# Tuning a helical minibinder against a bacterial tyrosine phosphatase

The surface covered by the binder consisted mostly of loops, with a few helical residues nearby. It belonged to a protein tyrosine phosphatase from Bacteriovorax stolpii, and the binder was a 65-residue miniprotein.

Target sequence: MKKVLFVCLGNICRSPAAEGAMVHLIKQKGLEAGFLIDSAGTSGFHEGDDPDHRMIAQAKLRNILLPSKSRPLLKSDFEKFDLIVCMDKSNFSNAKRIAEDEKHAAKLRMMTDYFQNEDLKKRFHEIPDPYYGSKKDFDLVLDLVLDACEGLLKKIHE

Starting binder: NELRDMMMEIQEELRHFMRVMRRIGDSREARRRRQEMFQRFQRDMRRFLRRVFRRHGLPGLFNFQ

Structure prediction before any mutation:
Amino acid sequence: MKKVLFVCLGNICRSPAAEGAMVHLIKQKGLEAGFLIDSAGTSGFHEGDDPDHRMIAQAKLRNILLPSKSRPLLKSDFEKFDLIVCMDKSNFSNAKRIAEDEKHAAKLRMMTDYFQNEDLKKRFHEIPDPYYGSKKDFDLVLDLVLDACEGLLKKIHE
Amino acid sequence: NELRDMMMEIQEELRHFMRVMRRIGDSREARRRRQEMFQRFQRDMRRFLRRVFRRHGLPGLFNFQ
Repeated sequence: MKKVLFVCLGNICRSPAAEGAMVHLIKQKGLEAGFLIDSAGTSGFHEGDDPDHRMIAQAKLRNILLPSKSRPLLKSDFEKFDLIVCMDKSNFSNAKRIAEDEKHAAKLRMMTDYFQNEDLKKRFHEIPDPYYGSKKDFDLVLDLVLDACEGLLKKIHE
Repeated sequence: NELRDMMMEIQEELRHFMRVMRRIGDSREARRRRQEMFQRFQRDMRRFLRRVFRRHGLPGLFNFQ
């Protein structure tokens, strides 16, 4: 069983979208029994909240459910999960601070490392935070995380 | 320490908010967007503080204007 945790700042936009996209993809391929997928935030600012309604709406157009509740990233997550996948460089840096040792820090990844589309790889070095943006920013996040989840699944399923 | 954790979270959220605010220009559209962002930040901060004070049994601050 592979255990993957997606991490962003607030755990209401990007990491719930990545979690939902990954679960959706795993279900399409009939691989549910092989994976545990979750998400968390480097900040507990939104703890207990549903995902942002704008992200839920855009995900729903793609038949992707976002059932998570926002929660902070914990030290214990580094024991539980095999991979901890961060959306941007700030997320990575803050998660590394929480990790506190080399063994745990070695589990950290950047979401953008998994892009399959070469154009996306060239254009995006982080999954941008849509929180203060418009509808098209939320849609862009979904495009990016869907492509990255395809690549991630290929690497960890193989 | 709960208070230290609270302050760290406020600092991180404020840093992020300020980063986005710096990228917005000075057009009429940017002014409207800036106000919307500020209102969202205030709402989020109020919600966060309410949760923290509920956990610590300080309901007086919850009713603070």

The target's loops contributed L9, the stretch from T42 to E47, D49, D129, Y131, Y132 and G133, while its helices supplied R54, N94 and R97. All structures here were computed, and every effect on binding was judged from a predicted interface, not measured.

Each mutant was made from the running best and compared with it. The first running best was the starting design, which could not be placed on the target with confidence.

## Mutant 1: M37A

M37A, in the binder's second helix, left predicted binding unchanged. The methionine had no reliable placement, whereas the alanine rested against target Y132. A methyl group could evidently reach that ring, but the contact brought no advantage, and the starting design was retained.

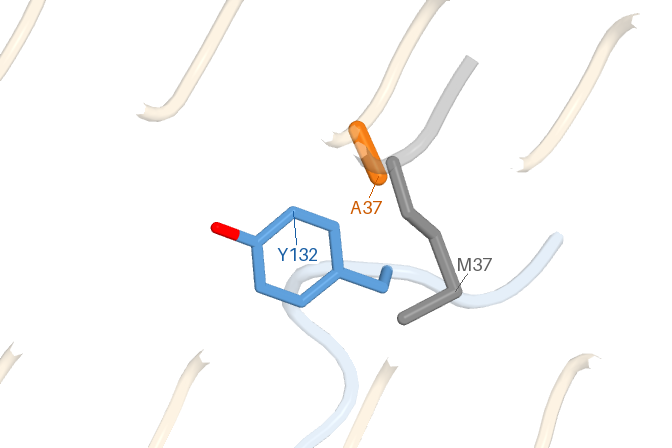
Binder M37A near target Y132, with the old side chain in gray, the new one in orange and target residues in blue. Here and below, any dashes link polar atoms that lie close in one sampled model; a bond that most other predictions lack is treated as absent in the text.

## Mutant 2: F48H

F48H, also in the second helix, ranked level with the starting design and was set aside. Histidine kept a flat ring while adding polarity. The binder's placement was uncertain with either residue, so no contacts could be compared.

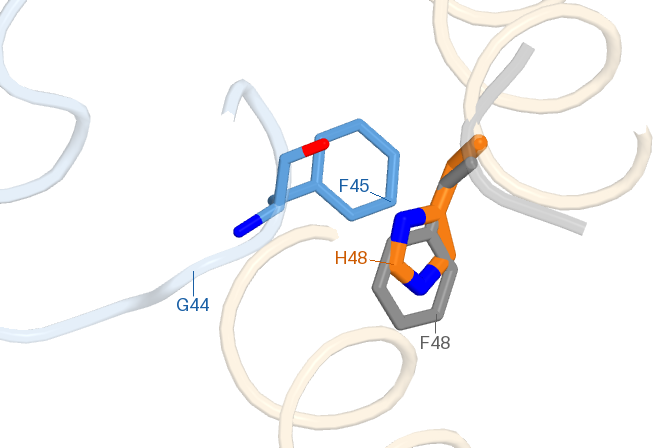
Binder F48H with target G44 and F45.

## Mutant 3: H16I

In the first helix, H16I was computed to be neutral. The isoleucine lay against target L9, a natural pairing of aliphatic side chains, while the histidine had no dependable position for comparison. The mutation was not kept.

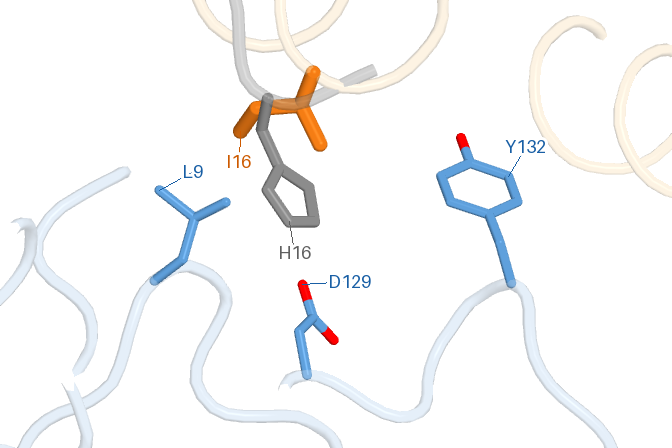
Binder H16I among target L9, D129 and Y132.

## Mutant 4: F17I

Predicted binding was also unchanged by F17I, which exchanged a ring in the first helix for a branched hydrophobic side chain. Neither version settled convincingly on the target, and phenylalanine stayed.

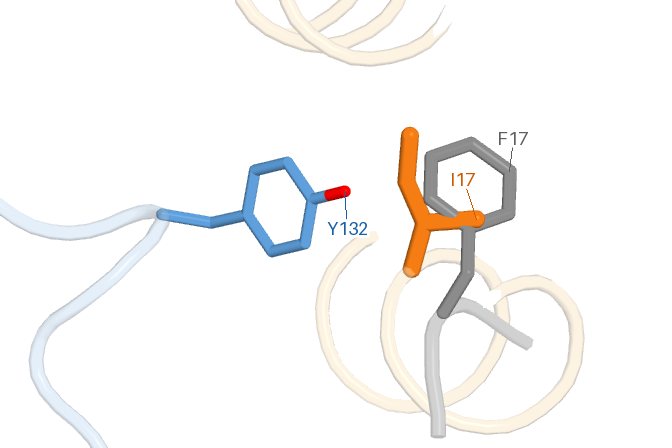
Binder F17I beside target Y132.

## Mutant 5: E13F and R40K

E13F in the first helix and R40K in the second together ranked lower and were discarded. One replaced an acid with a bulky ring, and the other retained a positive charge. With placement uncertain before and after, neither could be singled out as the cause.

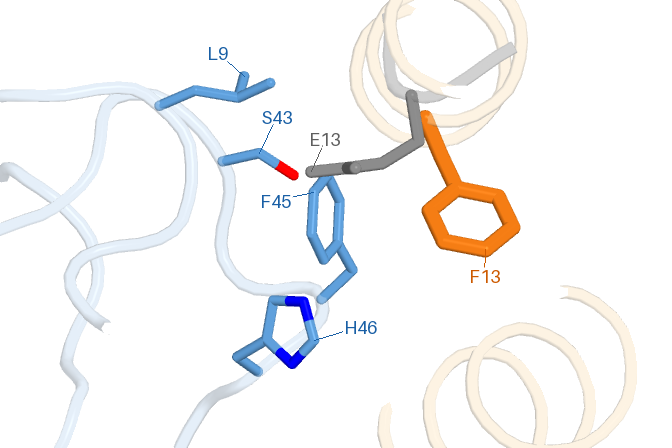
Binder E13F with target L9, S43, F45 and H46.

## Mutant 6: M37I

M37I tied with the starting design in the prediction. Isoleucine preserved the hydrophobic character of this second-helix position in a stiffer form, but the binder still lacked a well-defined position. Like alanine, it offered no reason to replace methionine.

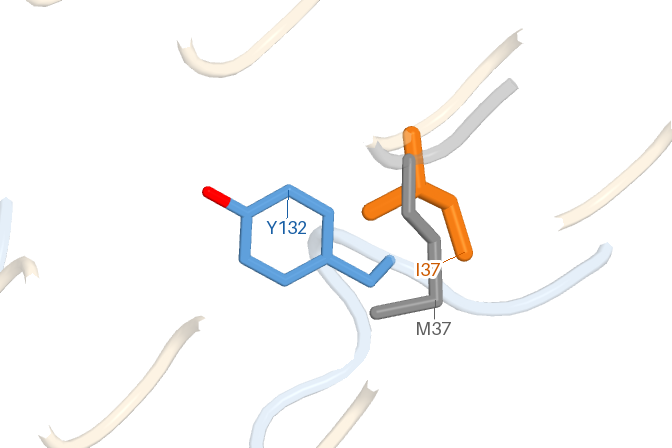
Binder M37I next to target Y132.

## Mutant 7: F48L

F48L was computed to be unfavorable and was dropped. Neither complex was reliable enough for contacts to explain the loss. Since histidine had been tolerated here and leucine was not, a flat ring may have mattered more than hydrophobicity alone.

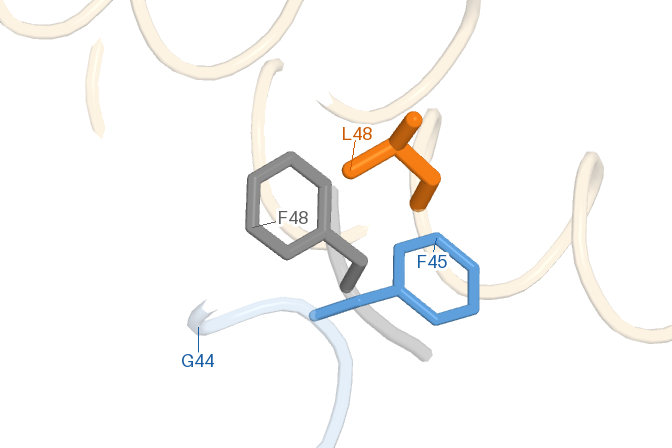
Binder F48L alongside target G44 and F45.

## Mutant 8: R47Y and R51T

The pair R47Y and R51T came out behind in the prediction, so both arginines stayed. The mutations removed positive charges from successive turns of the second helix. That could have weakened attraction to the target's acidic residues, but there was no trustworthy pose to confirm it or to separate the two effects.

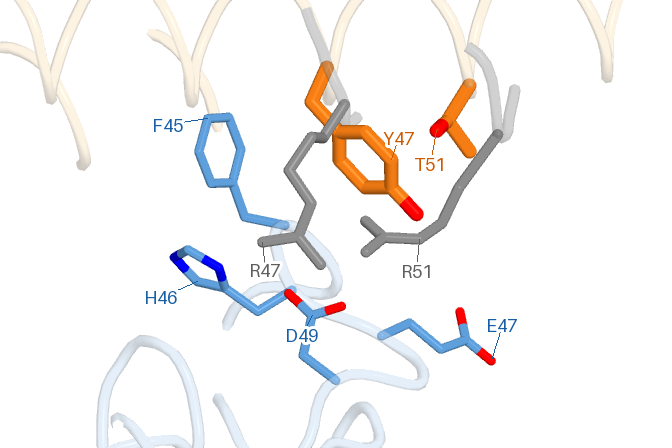
Binder R47Y and R51T with target F45, H46, E47 and D49.

## Mutant 9: E12L

E12L, in the first helix, improved predicted binding and became the running best. The binder now had a defined position, although the leucine itself only grazed target T42 and N94. Such light contact hardly explained the gain. Leucine favors helices and carries no charge, so it may have steadied the binder or removed an unhelpful acid.

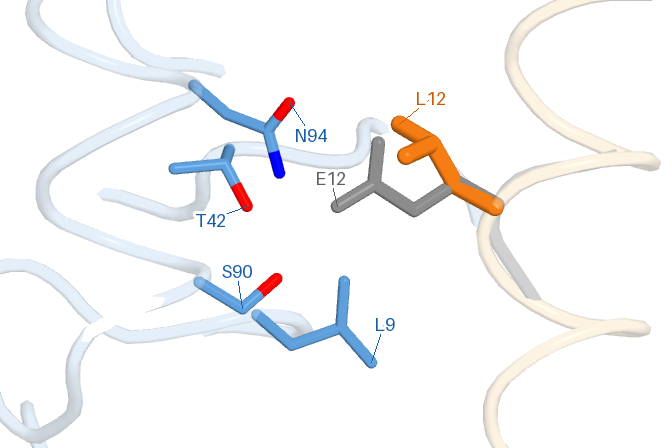
Binder E12L near target L9, T42, S90 and N94.

## Mutant 10: R51K

R51K ranked alongside the running best and was not adopted. The arginine had hydrogen-bonded to the backbone of target F45 and E47, leaned on H46 and formed a salt bridge with D49. Lysine kept that bridge and bonded to the backbone of H46 and E47. Either long, positive side chain seemed able to serve this acidic loop.

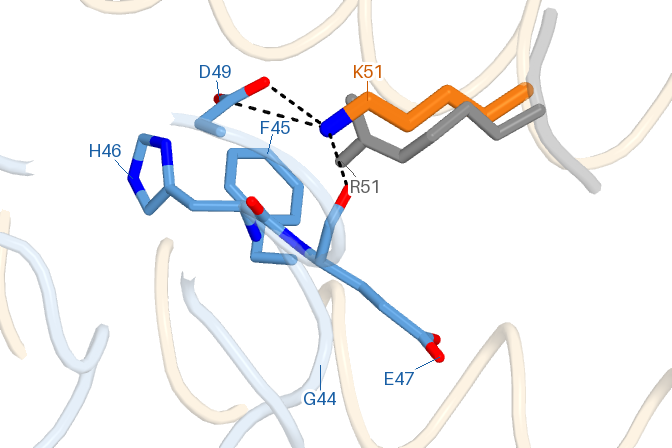
Binder R51K against target G44, F45, H46, E47 and D49.

## Mutant 11: F41V

With F41V, in the second helix, predicted binding was sharply reduced. The phenylalanine had only brushed target Y132, yet with valine the binder lost its reliable placement altogether. So slight a contact could not readily account for this. The large ring may have supported the binder's own helical packing, and it was retained.

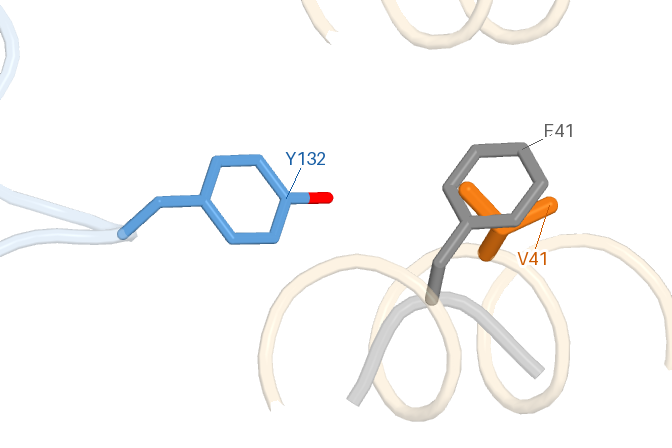
Binder F41V near target Y132, with the mutant laid onto the earlier design's pose.

## Mutant 12: E9D

E9D, in the first helix, ranked far higher and became the running best, now carrying E9D and E12L. The glutamate had touched target S43 and hydrogen-bonded both to it and to the backbone of G44. Aspartate gave up the S43 bond, kept the backbone bond and nestled against both residues.

The charge was the same, which pointed to length as the important difference. Glycine leaves its backbone exposed, and a shorter, less flexible acid plausibly fitted more snugly there.

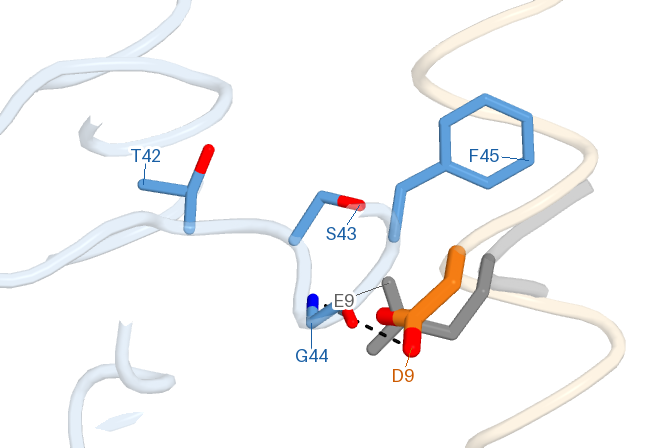
Binder E9D at target T42, S43, G44 and F45.

## Mutant 13: E13N and R40M

Together, E13N and R40M were computed to be favorable, and both entered the running best. In the first helix, asparagine kept the glutamate's hydrogen bond to target S43 and its contact with F45, while no longer pressing on L9 or S43. Binder D9 also gained a hydrogen bond to S43.

In the second helix, the arginine had lain against target Y131 and Y132, close to the like charge of target R54. Methionine kept the tyrosine contacts without that charge. Relief of repulsion and a better fit at S43 were both plausible, but their shares could not be separated.

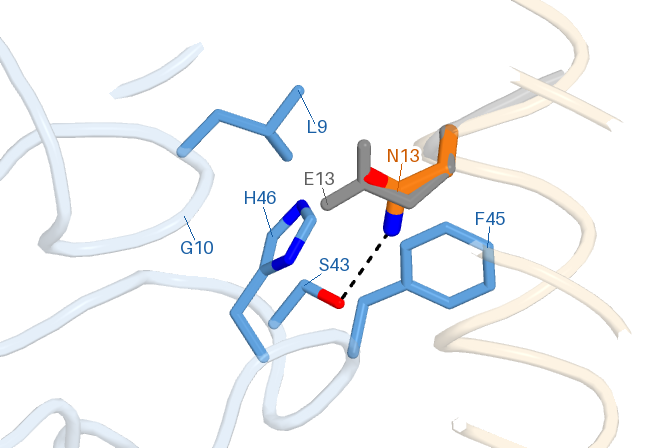
Binder E13N with target L9, G10, S43, F45 and H46.

## Mutant 14: L12T and M40R

Combining L12T with M40R reduced predicted binding, and neither was kept. Leucine had skimmed target L9, T42, S43 and N94, whereas threonine reached only L9 and N94. Arginine still met Y131 and Y132 but again brought a positive charge near target R54, and binder H16 lost contact with Y132. The result was consistent with repulsion at binder position 40, though threonine, a poorer helix former than leucine, could also have contributed.

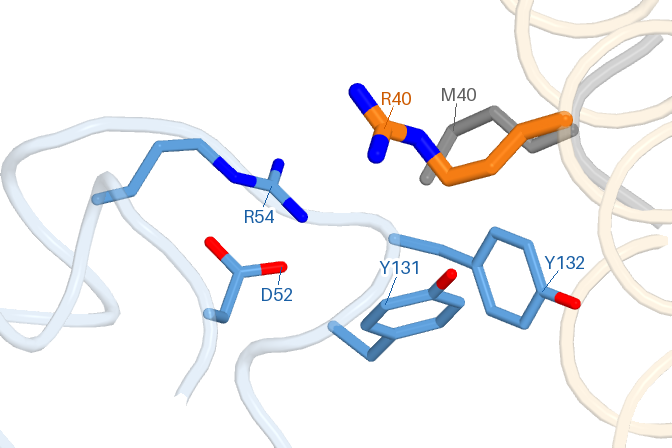
Binder M40R with target D52, R54, Y131 and Y132.

## Mutant 15: M45L

M45L made no appreciable difference to the prediction. At this second-helix position, methionine and leucine both sat against the ring of target F45, suggesting that either medium-sized hydrophobic side chain sufficed. The running best kept methionine.

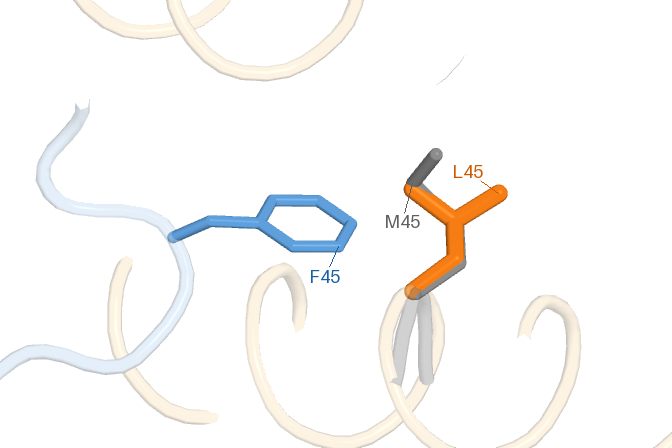
Binder M45L beside target F45.

## Mutant 16: Q42K

Predicted binding held steady with Q42K, also in the second helix. Neither glutamine nor lysine made a lasting contact with the target, so the added charge had no evident partner there. The mutation was left out.

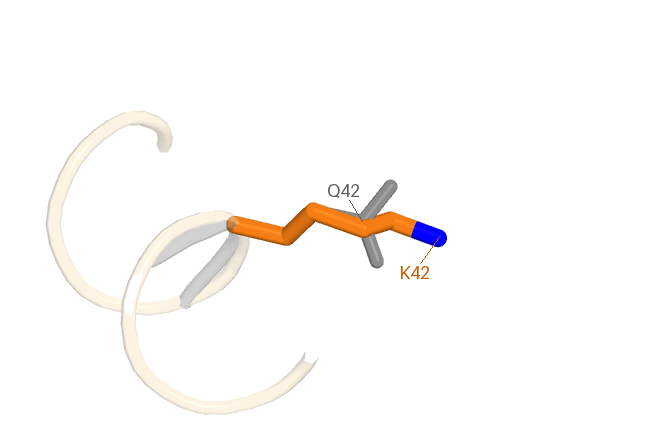
Binder Q42K, with no target residue close enough to be drawn.

## Mutant 17: M37A and M45L

M37A and M45L in combination ranked about equal to the running best, which stayed in place. Alanine still touched target Y132 and leucine still touched F45, as the methionines had. Each mutation had been neutral alone, and pairing them revealed no hidden benefit or cost.

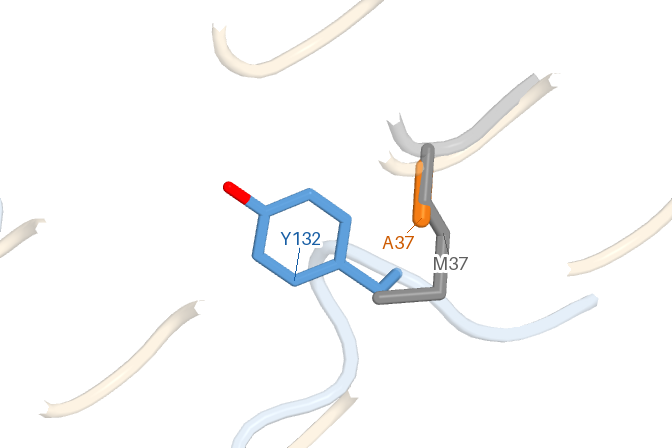
Binder M37A against target Y132.

## Mutant 18: D9Q and V20A

The first-helix mutations D9Q and V20A came out behind in the prediction and were rejected. Glutamine preserved the hydrogen bonds to target S43 and the G44 backbone but no longer fitted closely against G44. Alanine, like valine, touched target Y132. Elsewhere, binder N13 lost its bond to S43, while binder H16 gained contact with Y131.

Glutamine is as long as glutamate, so the result agreed with a preference for a short side chain at binder position 9. The lost charge or the smaller residue at position 20 could also have been responsible.

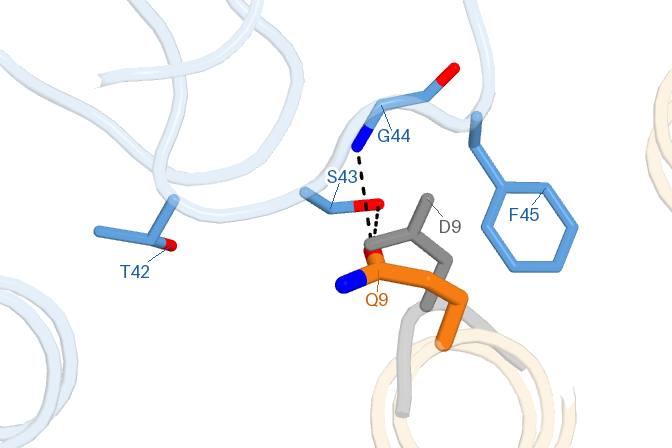
Binder D9Q with target T42, S43, G44 and F45.

## Mutant 19: F17L

F17L was computed to be neutral and was not carried forward. Leucine took over the phenylalanine's contact with target Y132, and binder R51 gained a salt bridge with target D49 without any overall benefit. An aromatic ring appeared dispensable at this first-helix position.

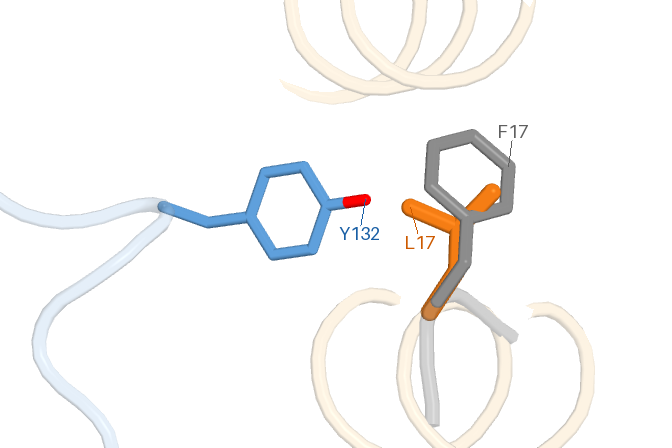
Binder F17L next to target Y132.

## What the predictions favored

The overall best was mutant 13, carrying E9D, E12L, E13N and R40M. It ranked far above the starting design and had a confidently predicted interface.

Final binder: NELRDMMMDIQLNLRHFMRVMRRIGDSREARRRRQEMFQMFQRDMRRFLRRVFRRHGLPGLFNFQ

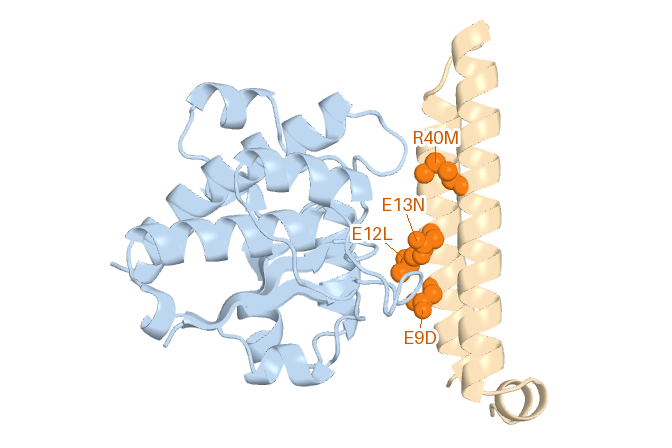
The whole final complex, with the target in pale blue, the binder in pale orange and side chains that differ from the start as orange spheres.

At target S43 and G44, the predictions favored short polar side chains. Binder D9, the clearest single gain, bonded to both, while N13 bonded to S43 and touched F45. Nearby, leucine was preferred to glutamate at binder position 12.

The target's aromatic residues were met largely by hydrophobic side chains. Binder F17, V20, M37 and M40 covered Y132, with M40 also reaching Y131, while M45 and F48 lay against F45. Binder positions 17, 37 and 45 tolerated other nonpolar residues. Hydrogen bonds bordered these patches, from binder H16 to target D129, R33 to the Y132 backbone and D44 to Y131, although their individual value was not established.

The acidic loop was matched by long, positive side chains. Binder R47 paired with target D49 and R55 with E47, while R51, for which lysine could substitute, bonded to the backbone of G44, F45 and E47.

The predictions argued against valine at binder position 41 and leucine at 48, where the original rings ranked higher, and against lengthening D9. More tentatively, since the evidence came from paired mutations, they favored keeping positive charge at binder positions 47 and 51 and avoiding it at position 40, beside target R54.